The target is the hotdog fold thioesterase of Natronoglycomyces albus.

Target sequence: MSAGALGKWMGIDAIRADSTGSEARMPVEGNTQPYGLLHGGATAALCETVGSVSAMLHAGPGKIAVGVDLNITHHRPVMDGYIVAKATAAHLGRTSAVYEIVVTTEEEGKRVATARLSCTIMPDPTA

Starting nanobody, numbered sequentially along the chain: QVQLVESGGGLVRPGGSLRLSCAASGSDITLFNMGWYRQAPGKQRELVARISFVGSTNYADSVKGRFTISRDNAKNAVYLQMNSLKPEDTAVYYCNAENVFNGALEYWGQGTQVTVSS

A model of the two together, with the target as the first chain:
Amino acid sequence: MSAGALGKWMGIDAIRADSTGSEARMPVEGNTQPYGLLHGGATAALCETVGSVSAMLHAGPGKIAVGVDLNITHHRPVMDGYIVAKATAAHLGRTSAVYEIVVTTEEEGKRVATARLSCTIMPDPTA
Amino acid sequence: QVQLVESGGGLVRPGGSLRLSCAASGSDITLFNMGWYRQAPGKQRELVARISFVGSTNYADSVKGRFTISRDNAKNAVYLQMNSLKPEDTAVYYCNAENVFNGALEYWGQGTQVTVSS
């Protein structure tokens, strides 16, 4: 799974990734809502991305990880700079994976959002 | 920044085999979807084979059963085994890497010529 065109549009920059977690950064610039604050949907898309990459790495070849639920709570508005999302595995099973995600401001480490992504692992239908 | 260098191209008779290699440097390819594309004179570049960062593969209909893509992340390399080659496989073959987080981080090699001719 790839963030593809959406990741390009959002300016996502990978920091690290493995099956136990991923970390990526994203600029506020270009991802704002009409009042100039970081759009909550952009934060959610970043969370989905970091969780999904780790879930795919856990699933491995011949399988896919499909997102089932994304829960996100927004704590803090952000007007500039970058945010960082860090996914950490909460459960790595044969048929499911769950990641907890914390989003912070890059410069000061202020909490921006808290999320959880749950995925189902199934055979790759295109394999 | 990733640099990709293809090798293994050449002249081969119809029915022959070649193995292309793509050596990557500057960053490891673990978090990249990798692929081989080809472009014949006067034609548009077309996908030949892709291998995702988790190892899943996809092939153009015209090469299914004859070509096999593989990756070796430890060697930072991608390969294309080409069997039962036909004159219509004649093209410059390019290695491609696309980052799984951000598709703007896409890199191309300079290409290697494959010529299938009597």

All structures and binding effects described here are computed predictions rather than laboratory measurements.

Problem: The starting nanobody is the first template. Is its CDR1 mutant F32Y predicted to strengthen or weaken binding?

Solution: Neither; predicted binding stays about the same. Neither ring makes steady contact with the target, so the added hydroxyl apparently has nothing to engage. The template keeps F32.

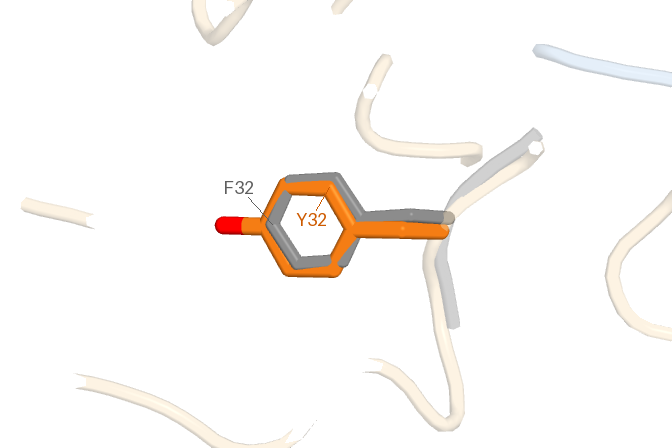
F32Y has no target residue near enough to draw; close-ups show the old side chain in gray, the new in orange and target residues in blue. Each close-up shows one of several predicted models, with close polar atoms joined by dashes; the description keeps to bonds found in a majority of the models.

Problem: Compared with the template, does the CDR2 mutant S56N have improved predicted binding?

Solution: Yes, predicted binding improves. Serine only grazes target loop residues P61, G62 and D124. Asparagine hydrogen-bonds to D124 and to the backbone of target G62 and K63, probably because its longer amide side chain can reach them. S56N joins the template.

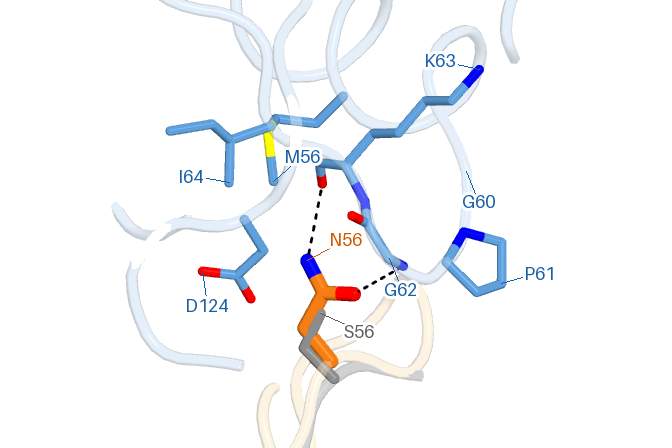
S56N with target G62, K63 and D124.

Problem: Estimate whether F101E/A104E, in CDR3, improves, impairs or maintains binding.

Solution: It is expected to impair binding severely. Binder F101 nestles among target I12, A14, A17, A24, T49, V50 and V53, while binder A104 rests against target K8. The mutant cannot be placed reliably. Burying a charge in that largely nonpolar pocket is a plausible cause, though the two mutations are not separated. The template stands.

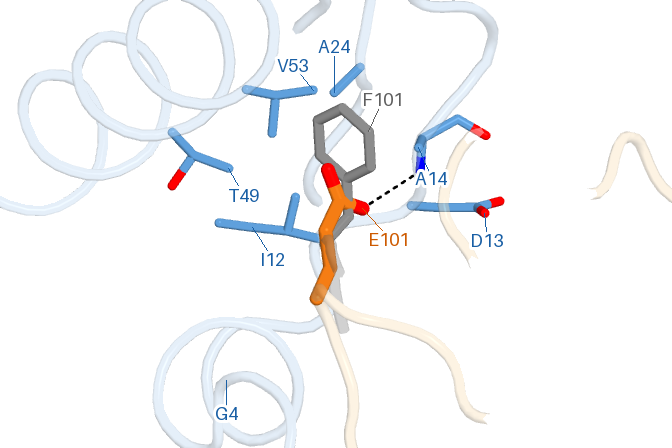
F101E with target I12, A14, T49 and V53.

Problem: Is the CDR3 mutant E98Q/N102L predicted to strengthen or weaken binding?

Solution: It is predicted to weaken it greatly, and no dependable binding mode emerges. Binder E98 only brushes target S2 and G4, but N102 hydrogen-bonds to the backbone of target K8 and I12. Leucine's side chain cannot make such bonds, which may be the greater loss. Both mutations are dropped.

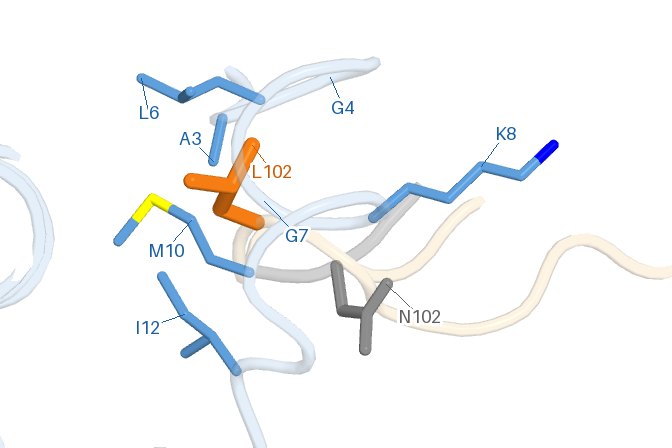
N102L, laid onto the earlier design's pose, with target G7, K8 and I12.

Problem: Does V54D/A104G have better predicted binding than the template?

Solution: No, predicted binding falls sharply, leaving the mutant's position uncertain. In CDR2, V54 lies against target helix residues M56 and L57 and the following loop at G60. Aspartate would bring charge to this greasy patch, while glycine removes the methyl group that meets target K8. Either could hurt, and neither is kept.

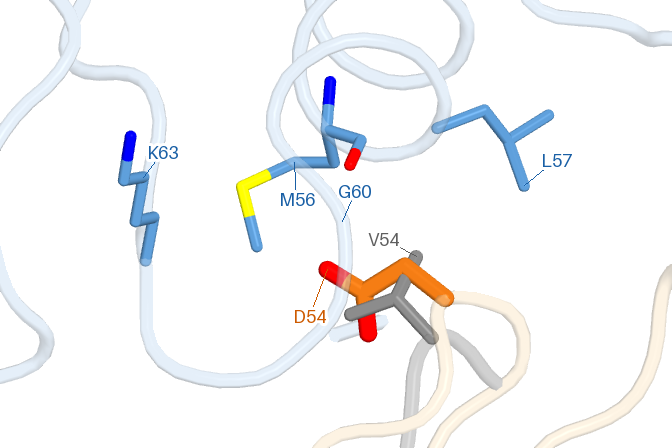
V54D with target M56, L57 and G60.

Problem: Estimate the effect on binding of L31S/N99S, in CDR1 and CDR3.

Solution: It is expected to improve binding. Binder L31 leans on target strand residue A17, whereas serine only skims A14 and A17. Position 99 loses its faint contact with target S2. Elsewhere, binder T30 gains contact with target L57, but F53 loses target V53 and N56 loses its bond to target K63. These contacts do not readily explain the gain. Both mutations enter the template.

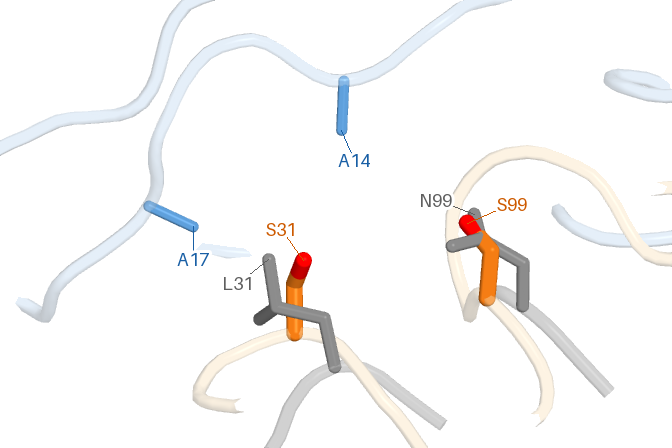
L31S/N99S with target A14 and A17.

Problem: Is the CDR3 mutant N102T predicted to strengthen or weaken binding?

Solution: It is predicted to weaken it. Asparagine sits against target G7 and I12 and hydrogen-bonds to the I12 backbone. Threonine loses that bond and makes only glancing contact with target A3, G4, K8 and I12. Being polar is apparently not enough: the amide's reach and geometry seem to matter. N102 stays.

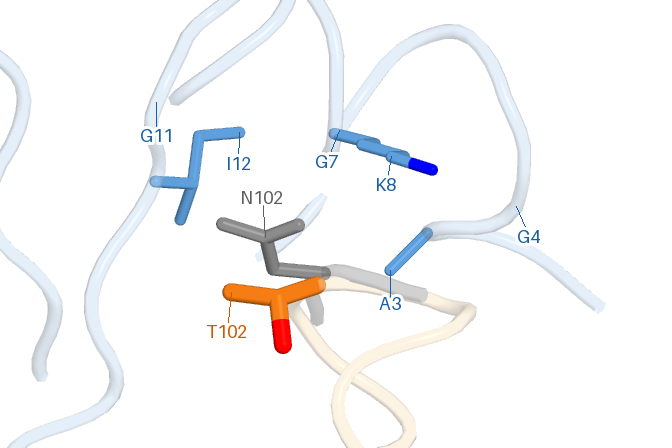
N102T with target G7, K8 and I12.

Problem: Compared with the template, does N56Y/F101I have improved predicted binding?

Solution: No, predicted binding declines. Tyrosine keeps the backbone bond to target G62 and adds a bond to D124, but loses close contact with P61. Isoleucine retains only target I12, T49 and V53 from the phenylalanine's pocket. Binder V100 gains a backbone bond to target G4 but leaves V53, and binder V54 leaves target G60. The lost packing may outweigh the new bonds. The template is unchanged.

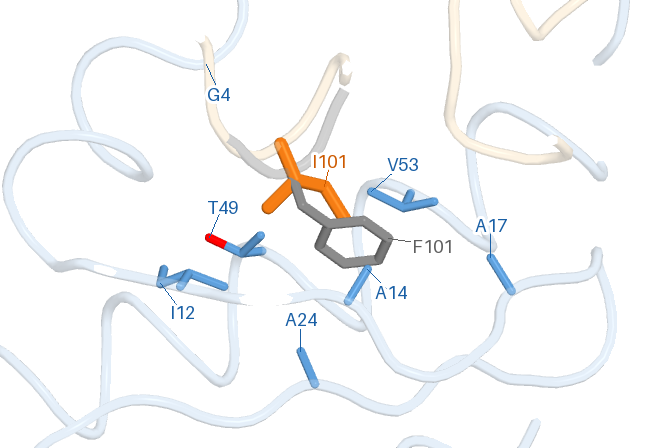
F101I with target I12, T49 and V53.

Problem: Estimate whether the CDR3 mutant F101V/G103S improves, impairs or maintains binding.

Solution: It is expected to improve binding. Valine covers less of the pocket, meeting target I12, A14 and T49. Where glycine made only passing contact with target G4 and K8, serine settles against G4 with a backbone-to-backbone hydrogen bond. Binder T30 gains target A17 and binder F53 regains target V53, which binder V100 loses. The nanobody may be seated better overall, but neither mutation can be credited alone. Both are carried forward.

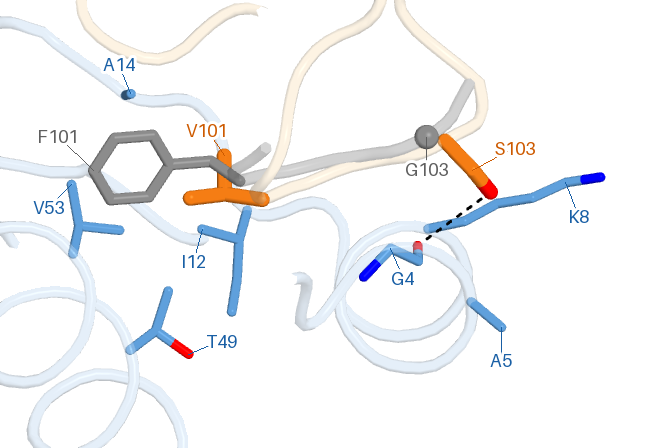
F101V/G103S with target G4, I12, A14 and T49.

Problem: Is V54E/S103R predicted to strengthen or weaken binding?

Solution: It is predicted to weaken it drastically, with no trustworthy bound arrangement. Glutamate puts charge where valine meets target M56, L57 and G60. Arginine puts bulk and positive charge at the contact with target G4, on the helix bearing K8. Either may be disruptive, and the template stands.

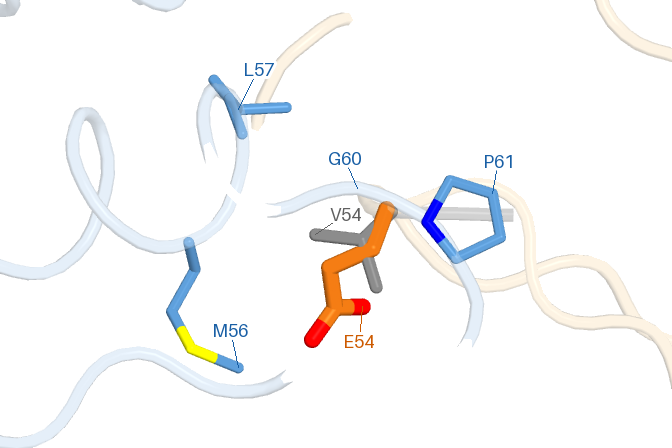
V54E with target M56, L57 and G60.

Problem: Does N56L/S103Q have better predicted binding than the template?

Solution: No, predicted binding is much poorer. Leucine still meets target P61 but loses the hydrogen bond to the G62 backbone. Glutamine keeps the bond to target G4 and extends to A5 and K8, while binder V100 also bonds to G4. The missing bond at position 56 is a reasonable suspect, though glutamine may share the blame. Neither is kept.

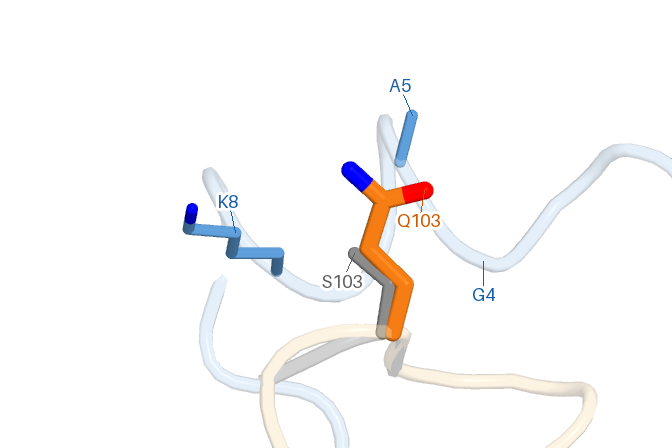
S103Q with target G4, A5 and K8.

Problem: Estimate the effect on binding of the CDR2 mutant F53M/V54I.

Solution: It is expected to impair binding severely. Binder F53 spans target V53, M56 and L57, whereas methionine misses M56. Isoleucine has the same partners as valine. So modest a contact change hardly explains the drop, although this helix face may require a precise shape as well as hydrophobicity. The template keeps both residues.

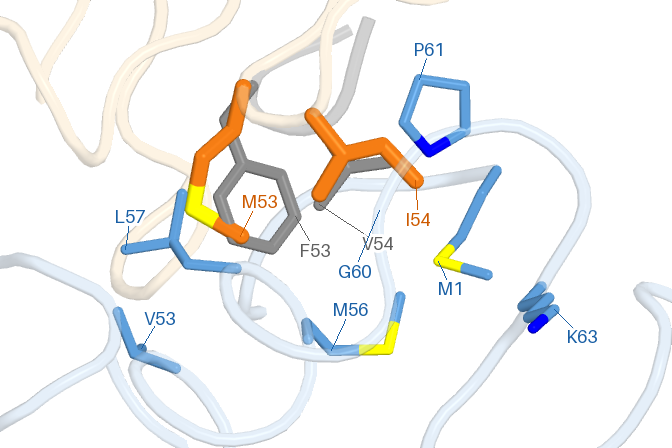
F53M/V54I with target V53, M56, L57 and G60.

Problem: Is the CDR3 mutant S103Y/A104D predicted to strengthen or weaken binding?

Solution: It is predicted to weaken it. Tyrosine preserves the bond to target G4, reaches A5 and hydrogen-bonds to S2. Aspartate adds a salt bridge to alanine's partner, target K8, and binder V100 bonds to target G4. The contacts do not account for the decline; stripping water from polar groups may cost more than the new bonds repay. Both mutations are dropped.

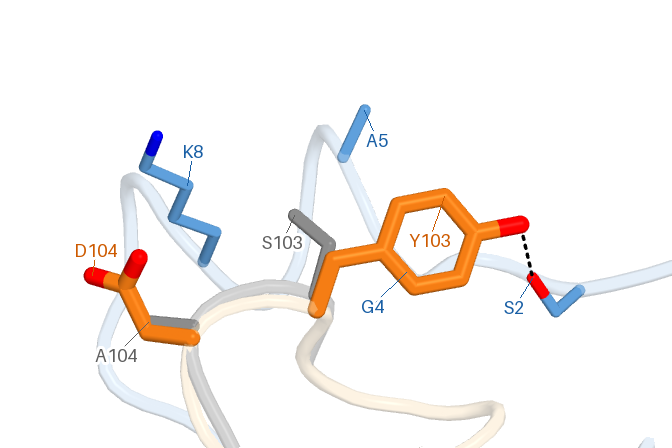
S103Y/A104D with target S2, G4, A5 and K8.

Problem: Compared with the template, does the CDR3 mutant S99F/S103D have improved predicted binding?

Solution: No, predicted binding drops steeply, and the complex cannot be modelled with confidence. Binder S99 has no lasting target contact, but a bulky ring there could reshape the loop. Aspartate could also disturb serine's close approach to target G4. The cause is unresolved, and the template stands.

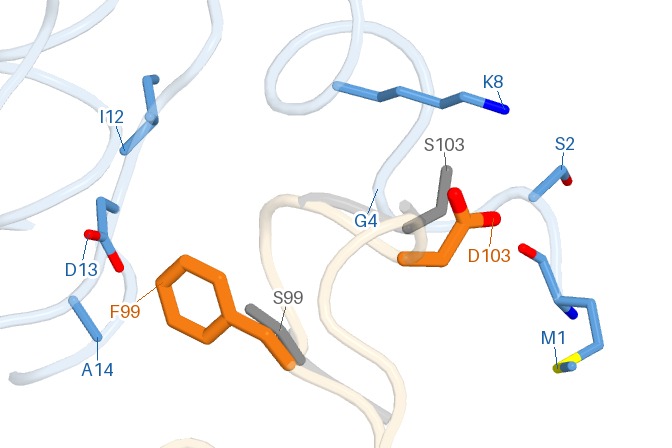
S99F/S103D with target S2, G4 and K8.

Problem: Estimate whether V54T/V101F improves, impairs or maintains binding.

Solution: It is expected to impair binding. Threonine keeps target M56 but loses L57 and G60. Phenylalanine adds target A24, V50 and V53 to valine's contacts, and binder V100 regains target V53. However, binder T30 loses target A17 and S103 loses its bond to target G4. A fuller pocket apparently does not offset these losses. Neither mutation is kept.

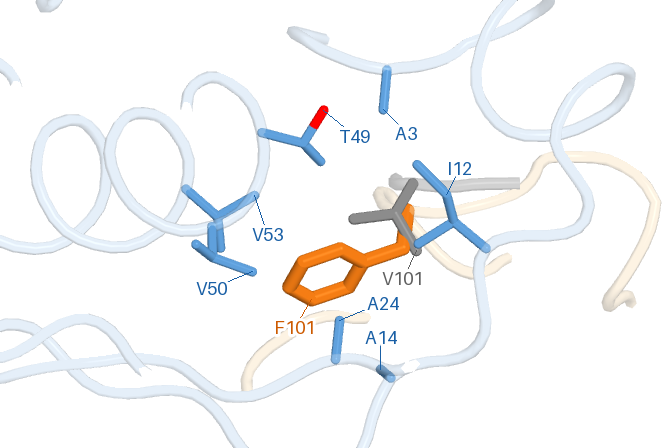
V101F with target I12, A24, T49, V50 and V53.

The best design is L31S/S56N/N99S/F101V/G103S. Its predicted binding is far better than the starting nanobody's, and its modelled interface is moderately confident.

Final sequence: QVQLVESGGGLVRPGGSLRLSCAASGSDITSFNMGWYRQAPGKQRELVARISFVGNTNYADSVKGRFTISRDNAKNAVYLQMNSLKPEDTAVYYCNAESVVNSALEYWGQGTQVTVSS

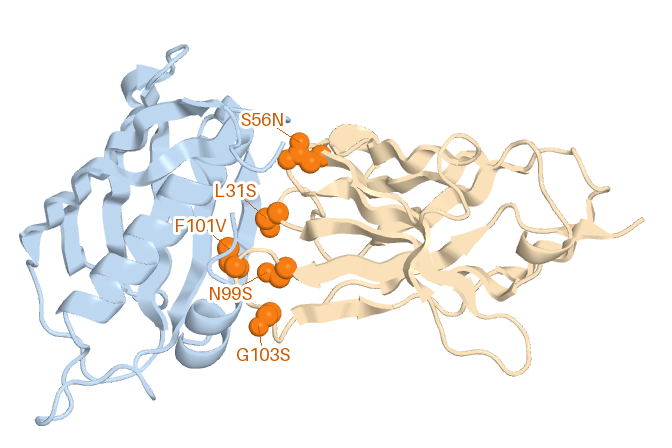
The final complex, with the target in pale blue, the binder in pale orange and side chains that differ from the start as orange spheres.

For this target, the predictions favor hydrophobic binder residues F53 and V54 against the helix carrying target V53, M56 and L57. They also favor a nonpolar side chain at binder position 101, with valine in the best design, facing target I12, A14 and T49. Asparagines at binder positions 56 and 102 supply hydrogen bonds to the target backbone at G62 and I12, and each is supported by a single mutation. Small binder residues S103 and A104 suit the helix at target G4 and K8, while binder T30 adds contact with target A17 and L57, and binder L105 with target D13.

The predictions disfavor mutants with charge at binder positions 54, 101, 103 or 104, anything larger than serine at 103, or a replacement for either asparagine. Most of that evidence comes from paired mutations, so individual blame is uncertain, and extra contacts alone do not ensure better predicted binding.